# Minibinder mutations against a DUF7678 domain-containing protein

The target was a DUF7678 domain-containing protein from Bacillota.

Target sequence: MWTKGSIEIDGVEVVFEMKHFEQPSAFGINQGRISKLTLWIDGKEVLNYDRGWDIRPTSSVVHHALQKLLKRYN

Starting binder: DEELEEMTEQELEELIEDLEEALQRGRPVRNLRYRNGGFYQVNDNRAALIARATARRVNGQTIVEIRITFRGRTRTYTFVQVGRSYYVIRIQ

Folding the sequences together gives this model.
């Protein structure tokens, strides 16, 4: 299942796109349900997970966005 | 002595769905590895064998081919390697 949207962290819009399943798997983030996740800020890819890390979060805004999405969807 | 860890049926079903979407959308796939005649899905916690693989170079590009049997159906997946990614170029 694909879900796309945005969230706001400290006045910054973070656009996301994710692939997630109803069941957790070893290839999901933290062995959860999200198998793919991409975050953009101002059109720049700032995080990418694809059944494994590709671009890890590097700022507090990106970390915060990740944690909110994990809480809701993982 | 590391025993080769095969994908579960759920993991393989998820991978097949992802590969079909990758072909359709032209998307790169990351965290795939060709090693010792096998093609693997890897992350920090797991390396799982997808299938036996052949690789060849064509015009300076690495092409990997695998056959996956899932629920009694066998299909051939062809990948081209570009940097840290693979692109699915054919499923048949």
């Amino acid at each position: 299942m694909w879900t796309k949207g945005s969230i706001e962290i400290d006045g910054v819009e973070v656009v996301f796109e994710m692939k997630h399943f109803e069941q957790p798997s070893a290839f999901g983030i933290n062995q959860g349900r999200i198998s793919k996740l991409t975050l953009w800020i101002d059109g720049k890819e700032v995080l990418n997970y694809d059944r494994g890390w590709d671009i890890r979060p590097t700022s507090s805004v990106v970390h915060h966005a990740l944690q909110k999405l994990l809480k809701r969807y993982n | 002595d590391e025993e080769l860890e095969e994908m579960t049926e759920q993991e393989l079903e998820e991978l097949i769905e992802d590969l079909e979407e990758a072909l359709q959308r032209g998307r790169p796939v990351r965290n795939l590895r060709y090693r010792n005649g096998g093609f693997y899905q890897v992350n920090d916690n797991r390396a799982a064998l997808i299938a036996r693989a052949t690789a060849r170079r064509v015009n300076g590009q690495t092409i990997v081919e695998i056959r996956i049997t899932f629920r009694g159906r066998t299909r051939t997946y062809t990948f081209v390697q570009v940097g840290r990614s693979y692109y699915v170029i054919r499923i048949q």

None of these binders was made or assayed, so every structure and every effect on binding is a prediction.

## Round 1: E11→Q

With E11→Q, in the binder's first helix, computed binding went up. The glutamate had rested against target F27, and the glutamine reached A26 as well. A neutral amide probably suited these nonpolar loop residues better than a charge did. Binder L15 also gained contact with target R51, while binder N43, R46 and A48 lost their hold on the loop. The mutant became the incumbent.

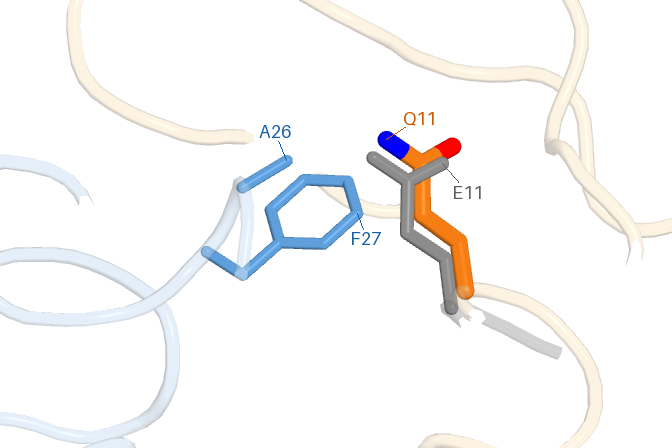
E11→Q beside target A26 and F27, with the old side chain gray, the new one orange and target residues blue. Throughout, dashed lines are the polar contacts of just the one model drawn; some don't hold up in repeat predictions, and the text doesn't count them.

## Round 2: Q41→E

Q41→E, in the binder's second strand, left predicted affinity far lower. The glutamine had lain against target F27 and R51 and hydrogen-bonded to R51. Glutamate might seem a natural partner for arginine, but no reliable complex was predicted. It may have been costly to lose the amide and place a charge beside an aromatic ring.

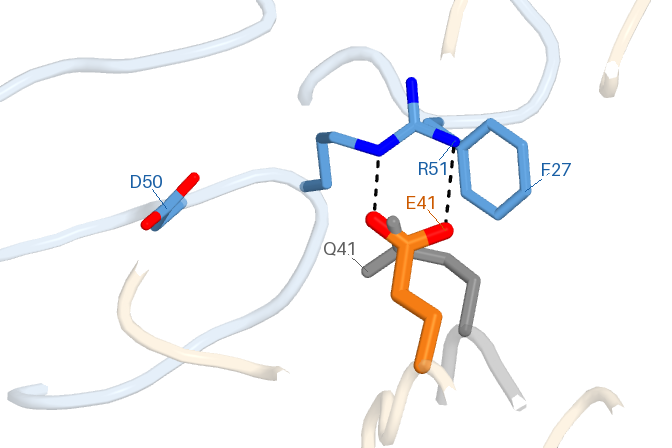
Q41→E with target F27, D50 and R51.

## Round 3: E14→D

Computed binding went down sharply with E14→D in the first helix. The glutamate had touched target F21 and hydrogen-bonded to S25. Aspartate kept F21, formed salt bridges with K19 and R51, and hydrogen-bonded to S35 instead. However, binder M7, Q10 and Q11 lost contacts with target F27, P24 and A26, respectively. The shorter side chain apparently shifted the helix along the target loop, at a cost the new bonds did not repay.

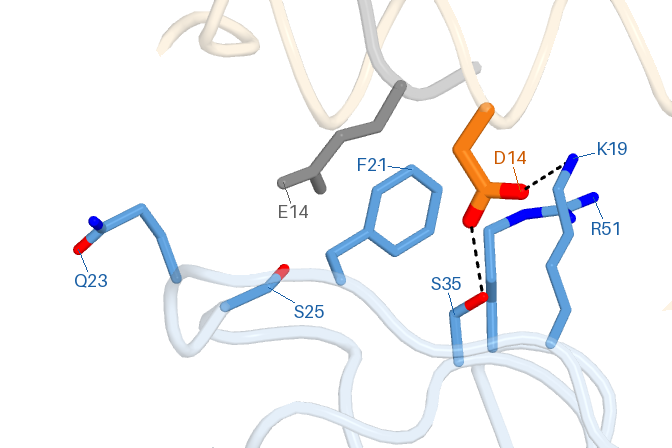
E14→D among target K19, F21, Q23, S25, S35 and R51.

## Round 4: N31→F

The binder loop mutation N31→F gave much lower predicted affinity. Asparagine had sat against target G52 and hydrogen-bonded to the backbone of D50 and G52. The mutant could not be placed with confidence. A phenyl ring cannot make those bonds and was probably too bulky so close to the target's main chain.

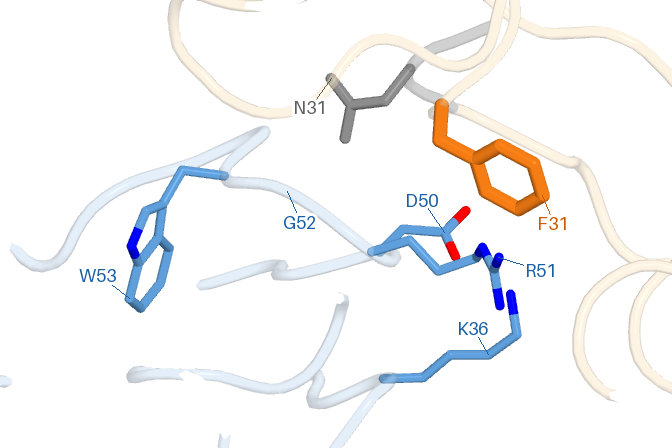
N31→F near target K36, D50, R51, G52 and W53.

## Round 5: Q41→V

After Q41→V, computed binding went down steeply, and no dependable binding mode emerged. Valine is short and branched, so it probably could not span target F27 and R51 as glutamine had, and its side chain offered R51 no hydrogen bond.

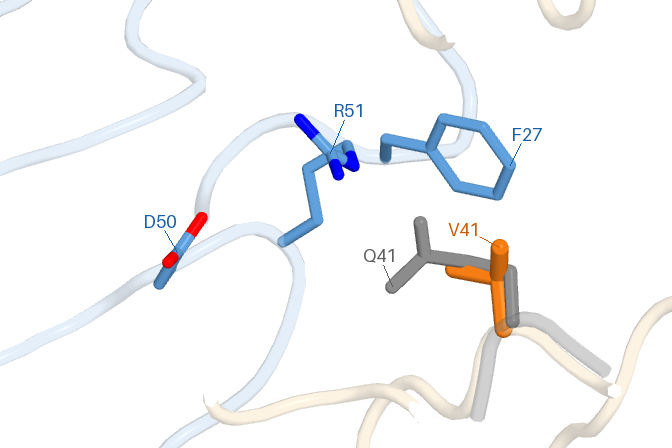
Q41→V with target F27, D50 and R51.

## Round 6: R30→N

Predicted affinity was lower with R30→N, in a binder loop. Asparagine preserved the backbone hydrogen bond to target D50, but the salt bridge with D54 gave way to a hydrogen bond. Binder R84 lost its bridge to D54 too, although binder D18 gained one with target R51. The acidic patch seemed to prefer a long, positive partner.

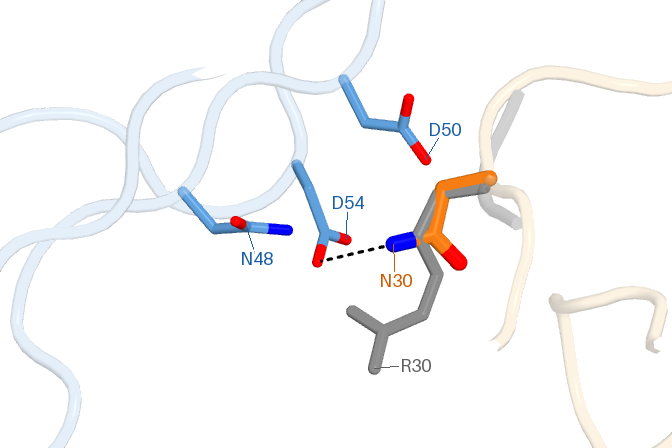
R30→N facing target N48, D50 and D54.

## Round 7: E21→I

E21→I, in the first helix, sent computed binding far down. The glutamate had hydrogen-bonded to target W2 and formed a salt bridge with K19. Isoleucine can do neither, which plausibly explained why the mutant had no convincing docked position.

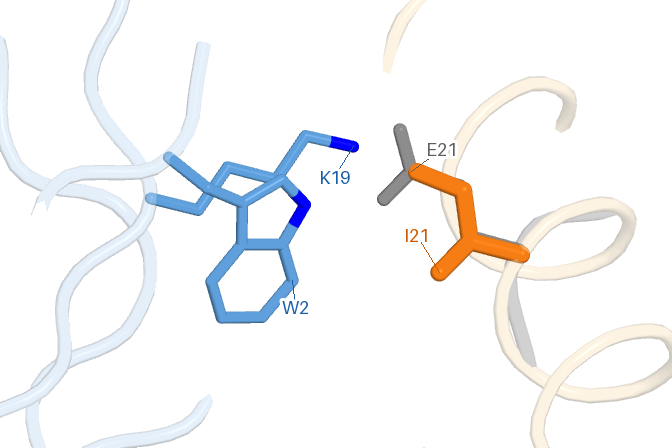
E21→I by target W2 and K19, with the mutant overlaid on the earlier design's pose.

## Round 8: E14→K

Reversing a charge with E14→K lowered predicted affinity. Lysine lay along target S25 and F27, without glutamate's hydrogen bond to S25 or its contact with F21. Binder D18 and R30 gained salt bridges, but M7, Q10 and Q11 lost the same loop contacts as in round 3. Both results suggested that glutamate's length and charge together kept the helix seated.

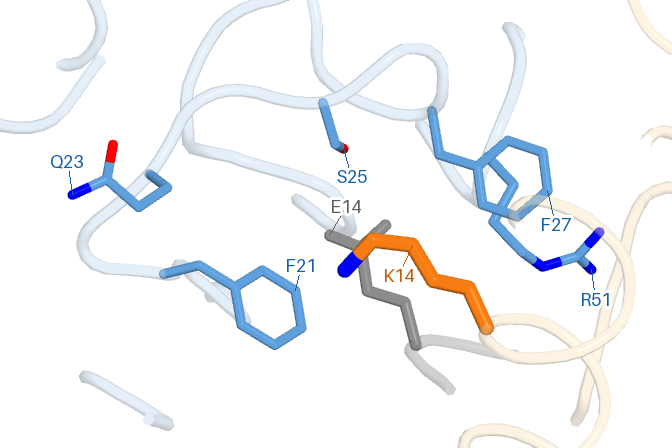
E14→K among target F21, Q23, S25, F27 and R51.

## Round 9: R46→W

Computed binding went up with R46→W, in a binder loop. Arginine had only grazed target A26 and Q31, and tryptophan made no lasting contact with the target, so the benefit was presumably indirect. Binder E14 settled against target S25 and A26 and gained a hydrogen bond to the A26 backbone. Meanwhile, binder Q10 lost its bond to target P24, and binder E17 its salt bridge with K19. This mutant, carrying Q11 and W46, became the incumbent.

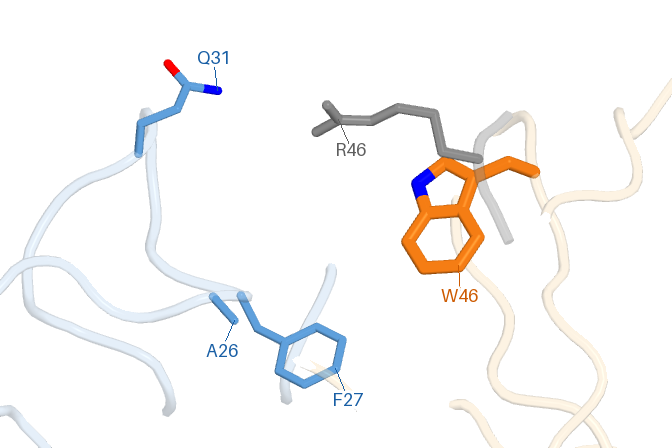
R46→W near target A26, F27 and Q31.

## Round 10: Q11→E

Restoring the original residue through Q11→E made predicted affinity much lower. Glutamate kept target F27 but gave up A26, and binder E14 lost its newly gained contacts with S25 and A26. The return of the bridge from binder E17 to target K19 did not compensate. As in round 1, the loop seemed to favor the neutral side chain.

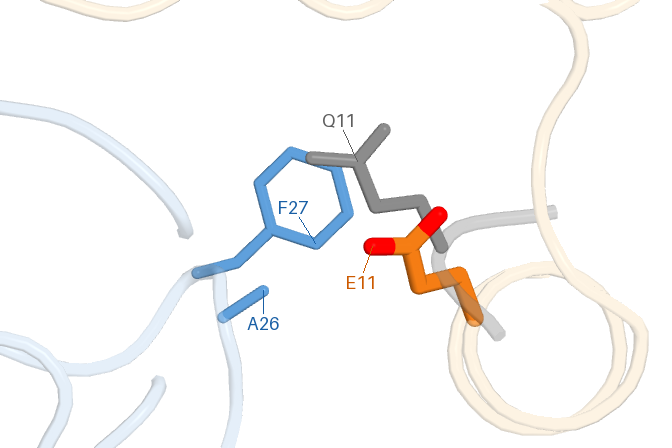
Q11→E beside target A26 and F27.

## Round 11: L32→F

L32→F, in the binder's first strand, left computed binding essentially unchanged. Leucine had just brushed target R51, whereas phenylalanine leaned against it, and binder L15 gained contact with target F27. The ring was tolerated, but the extra contact brought no clear benefit, and the incumbent kept L32.

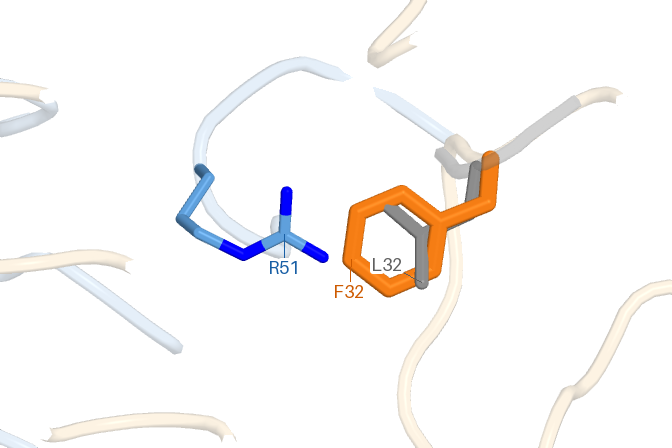
L32→F next to target R51.

## Round 12: R84→Y

With the binder loop mutation R84→Y, predicted affinity was lower. Arginine had formed salt bridges with target E45 and D54, while tyrosine found no steady partner. As at position 30, removing a positive charge from this acidic patch was the likely cost.

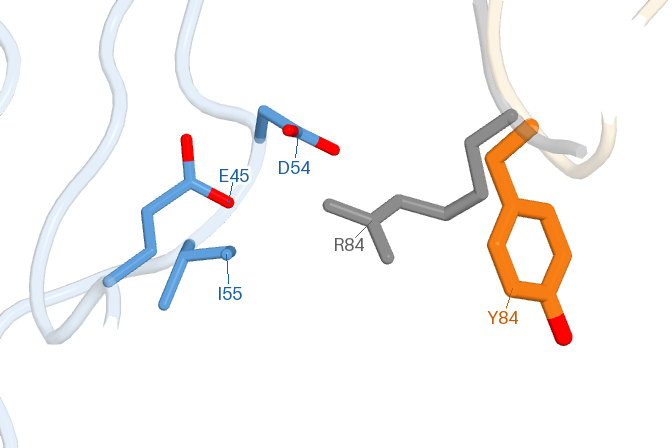
R84→Y near target E45, D54 and I55.

## Round 13: L32→E

Computed binding went down heavily with L32→E. Leucine's contact with target R51 had been marginal, so its loss hardly explained why the complex could no longer be modelled reliably. Since phenylalanine was tolerated, the position may have needed a hydrophobic residue, perhaps to support the binder's own fold.

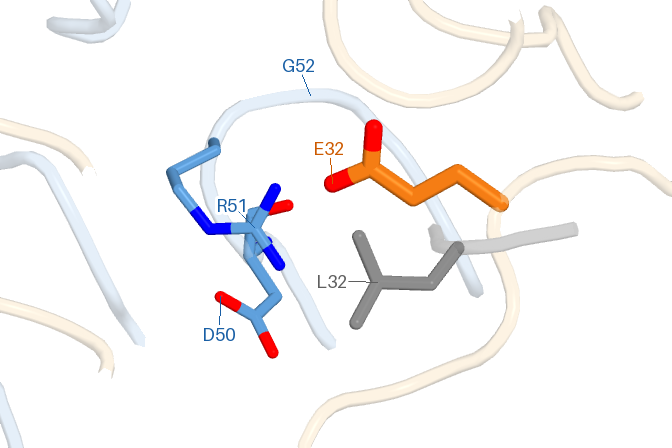
L32→E near target D50, R51 and G52, with the mutant superposed on the earlier design's pose.

## Round 14: Q41→L

Q41→L produced far lower predicted affinity. In the incumbent, Q41 touched target F27 and hydrogen-bonded to both the side chain and the backbone of R51. Leucine offered similar bulk without polar groups, and its placement on the target was unresolved. Together with the glutamate and valine results, this pointed to a need for the amide, which both donates and accepts hydrogen bonds.

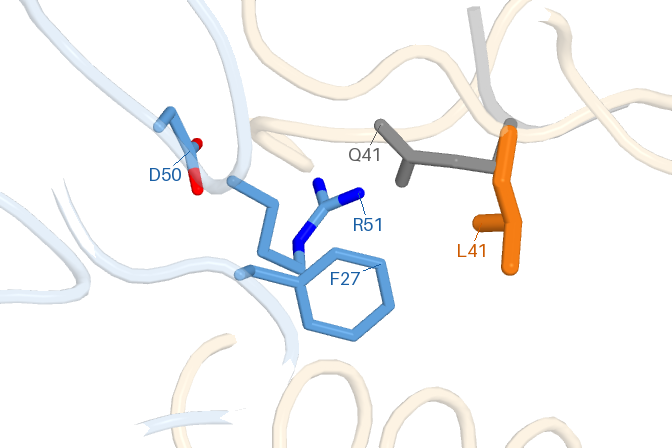
Q41→L with target F27, D50 and R51, the mutant laid over the earlier design's pose.

## Round 15: D44→Q

For D44→Q, in a binder loop, computed binding went down by a wide margin. Aspartate's salt bridge with target R56 was reduced to a hydrogen bond. With no other contact changing, the charge pairing itself appeared to matter.

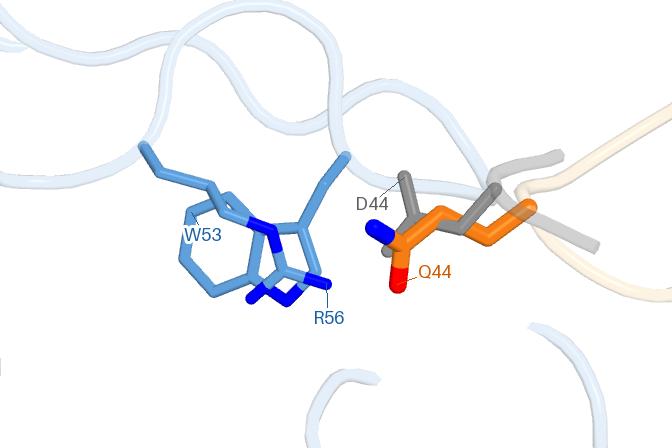
D44→Q near target W53 and R56.

## Round 16: E21→R

Predicted affinity was far lower after E21→R, and no trustworthy complex was obtained. Glutamate had nestled against target W2, hydrogen-bonded to it and paired with K19. Arginine would put a positive charge beside that lysine. Like isoleucine, it lacked the carboxylate this site seemed to require.

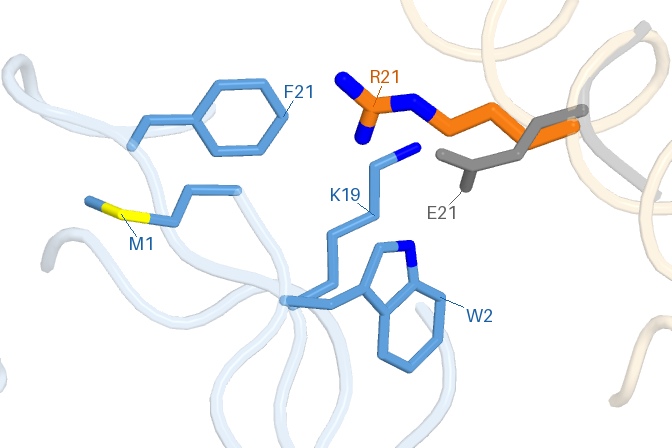
E21→R near target M1, W2, K19 and F21, with the mutant overlaid on the earlier design's pose.

## Round 17: M7→F

M7→F, just ahead of the binder's first helix, drove computed binding far down. Both side chains touched target F27, and binder D18 gained contact with target K36, but binder E14 lost contacts with S25 and A26, including the backbone hydrogen bond. The rigid ring may have displaced the helix where flexible methionine had adapted.

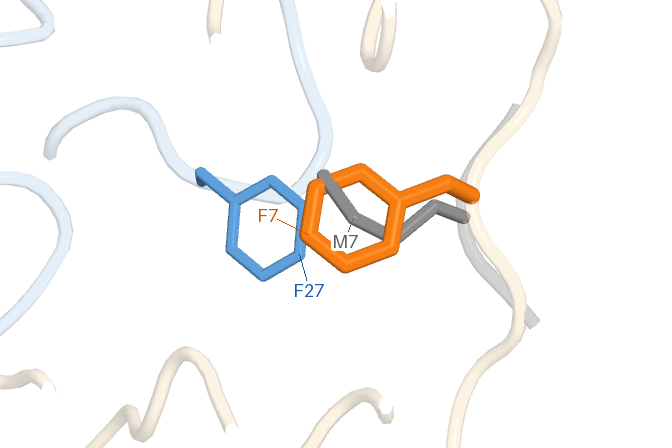
M7→F against target F27, with the old binder superposed on the new pose.

## Round 18: V29→A

Trimming a binder loop residue with V29→A gave much lower predicted affinity. Valine and alanine both only skimmed target D50 and R51, so the contacts did not explain the result. Valine may have braced the loop carrying binder R30 and N31.

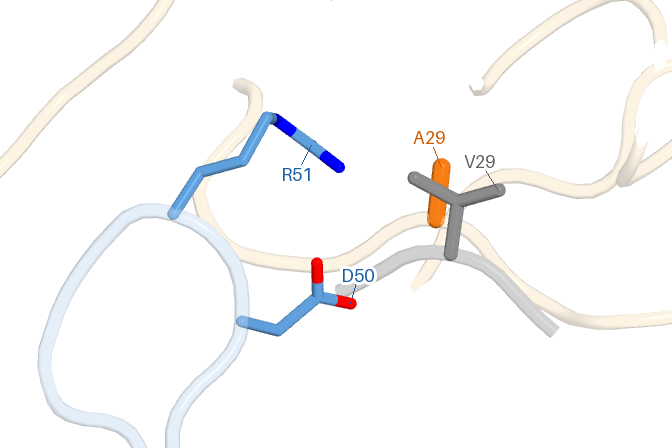
V29→A near target D50 and R51.

## The final design

The best design was the incumbent from round 9, carrying E11→Q and R46→W. Its interface was modelled with confidence, and its predicted affinity was far higher than that of the starting binder.

Final binder: DEELEEMTEQQLEELIEDLEEALQRGRPVRNLRYRNGGFYQVNDNWAALIARATARRVNGQTIVEIRITFRGRTRTYTFVQVGRSYYVIRIQ

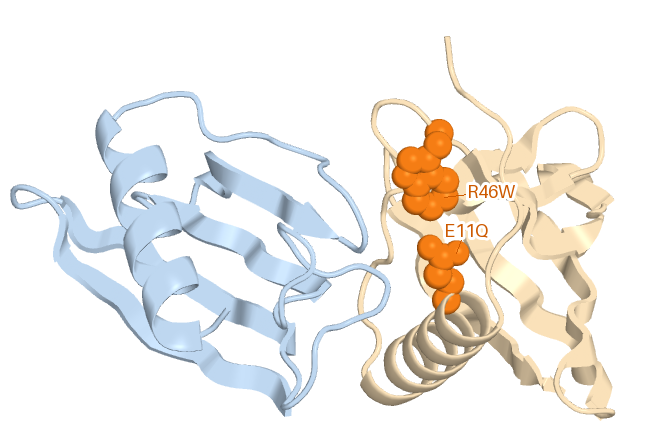
The whole final complex, with the target pale blue, the binder pale orange and the side chains that differ from the start as orange spheres.

## What the target wanted from a binder

Along the target's S25 to F27 loop, the predictions favored flexible methionine at binder position 7, neutral glutamine at 11 and glutamate at 14. Mutations that loosened the hold on A26 lowered computed binding even when new salt bridges appeared. Tryptophan was preferred to arginine at 46, apparently indirectly.

Around target D50 to G52, the predictions favored amides: binder Q41 spanning F27 and R51, and N31 bonding to the target backbone. Hydrophobic replacements fared very poorly at both positions, as did an acid at 41.

Elsewhere they favored complementary charges, with binder E21 at target W2 and K19, binder D44 at R56, and binder R30 and R84 at E45 and D54. The changes to avoid were removing or reversing those charges, shrinking binder V29 and placing an acid at 32, where either leucine or phenylalanine served.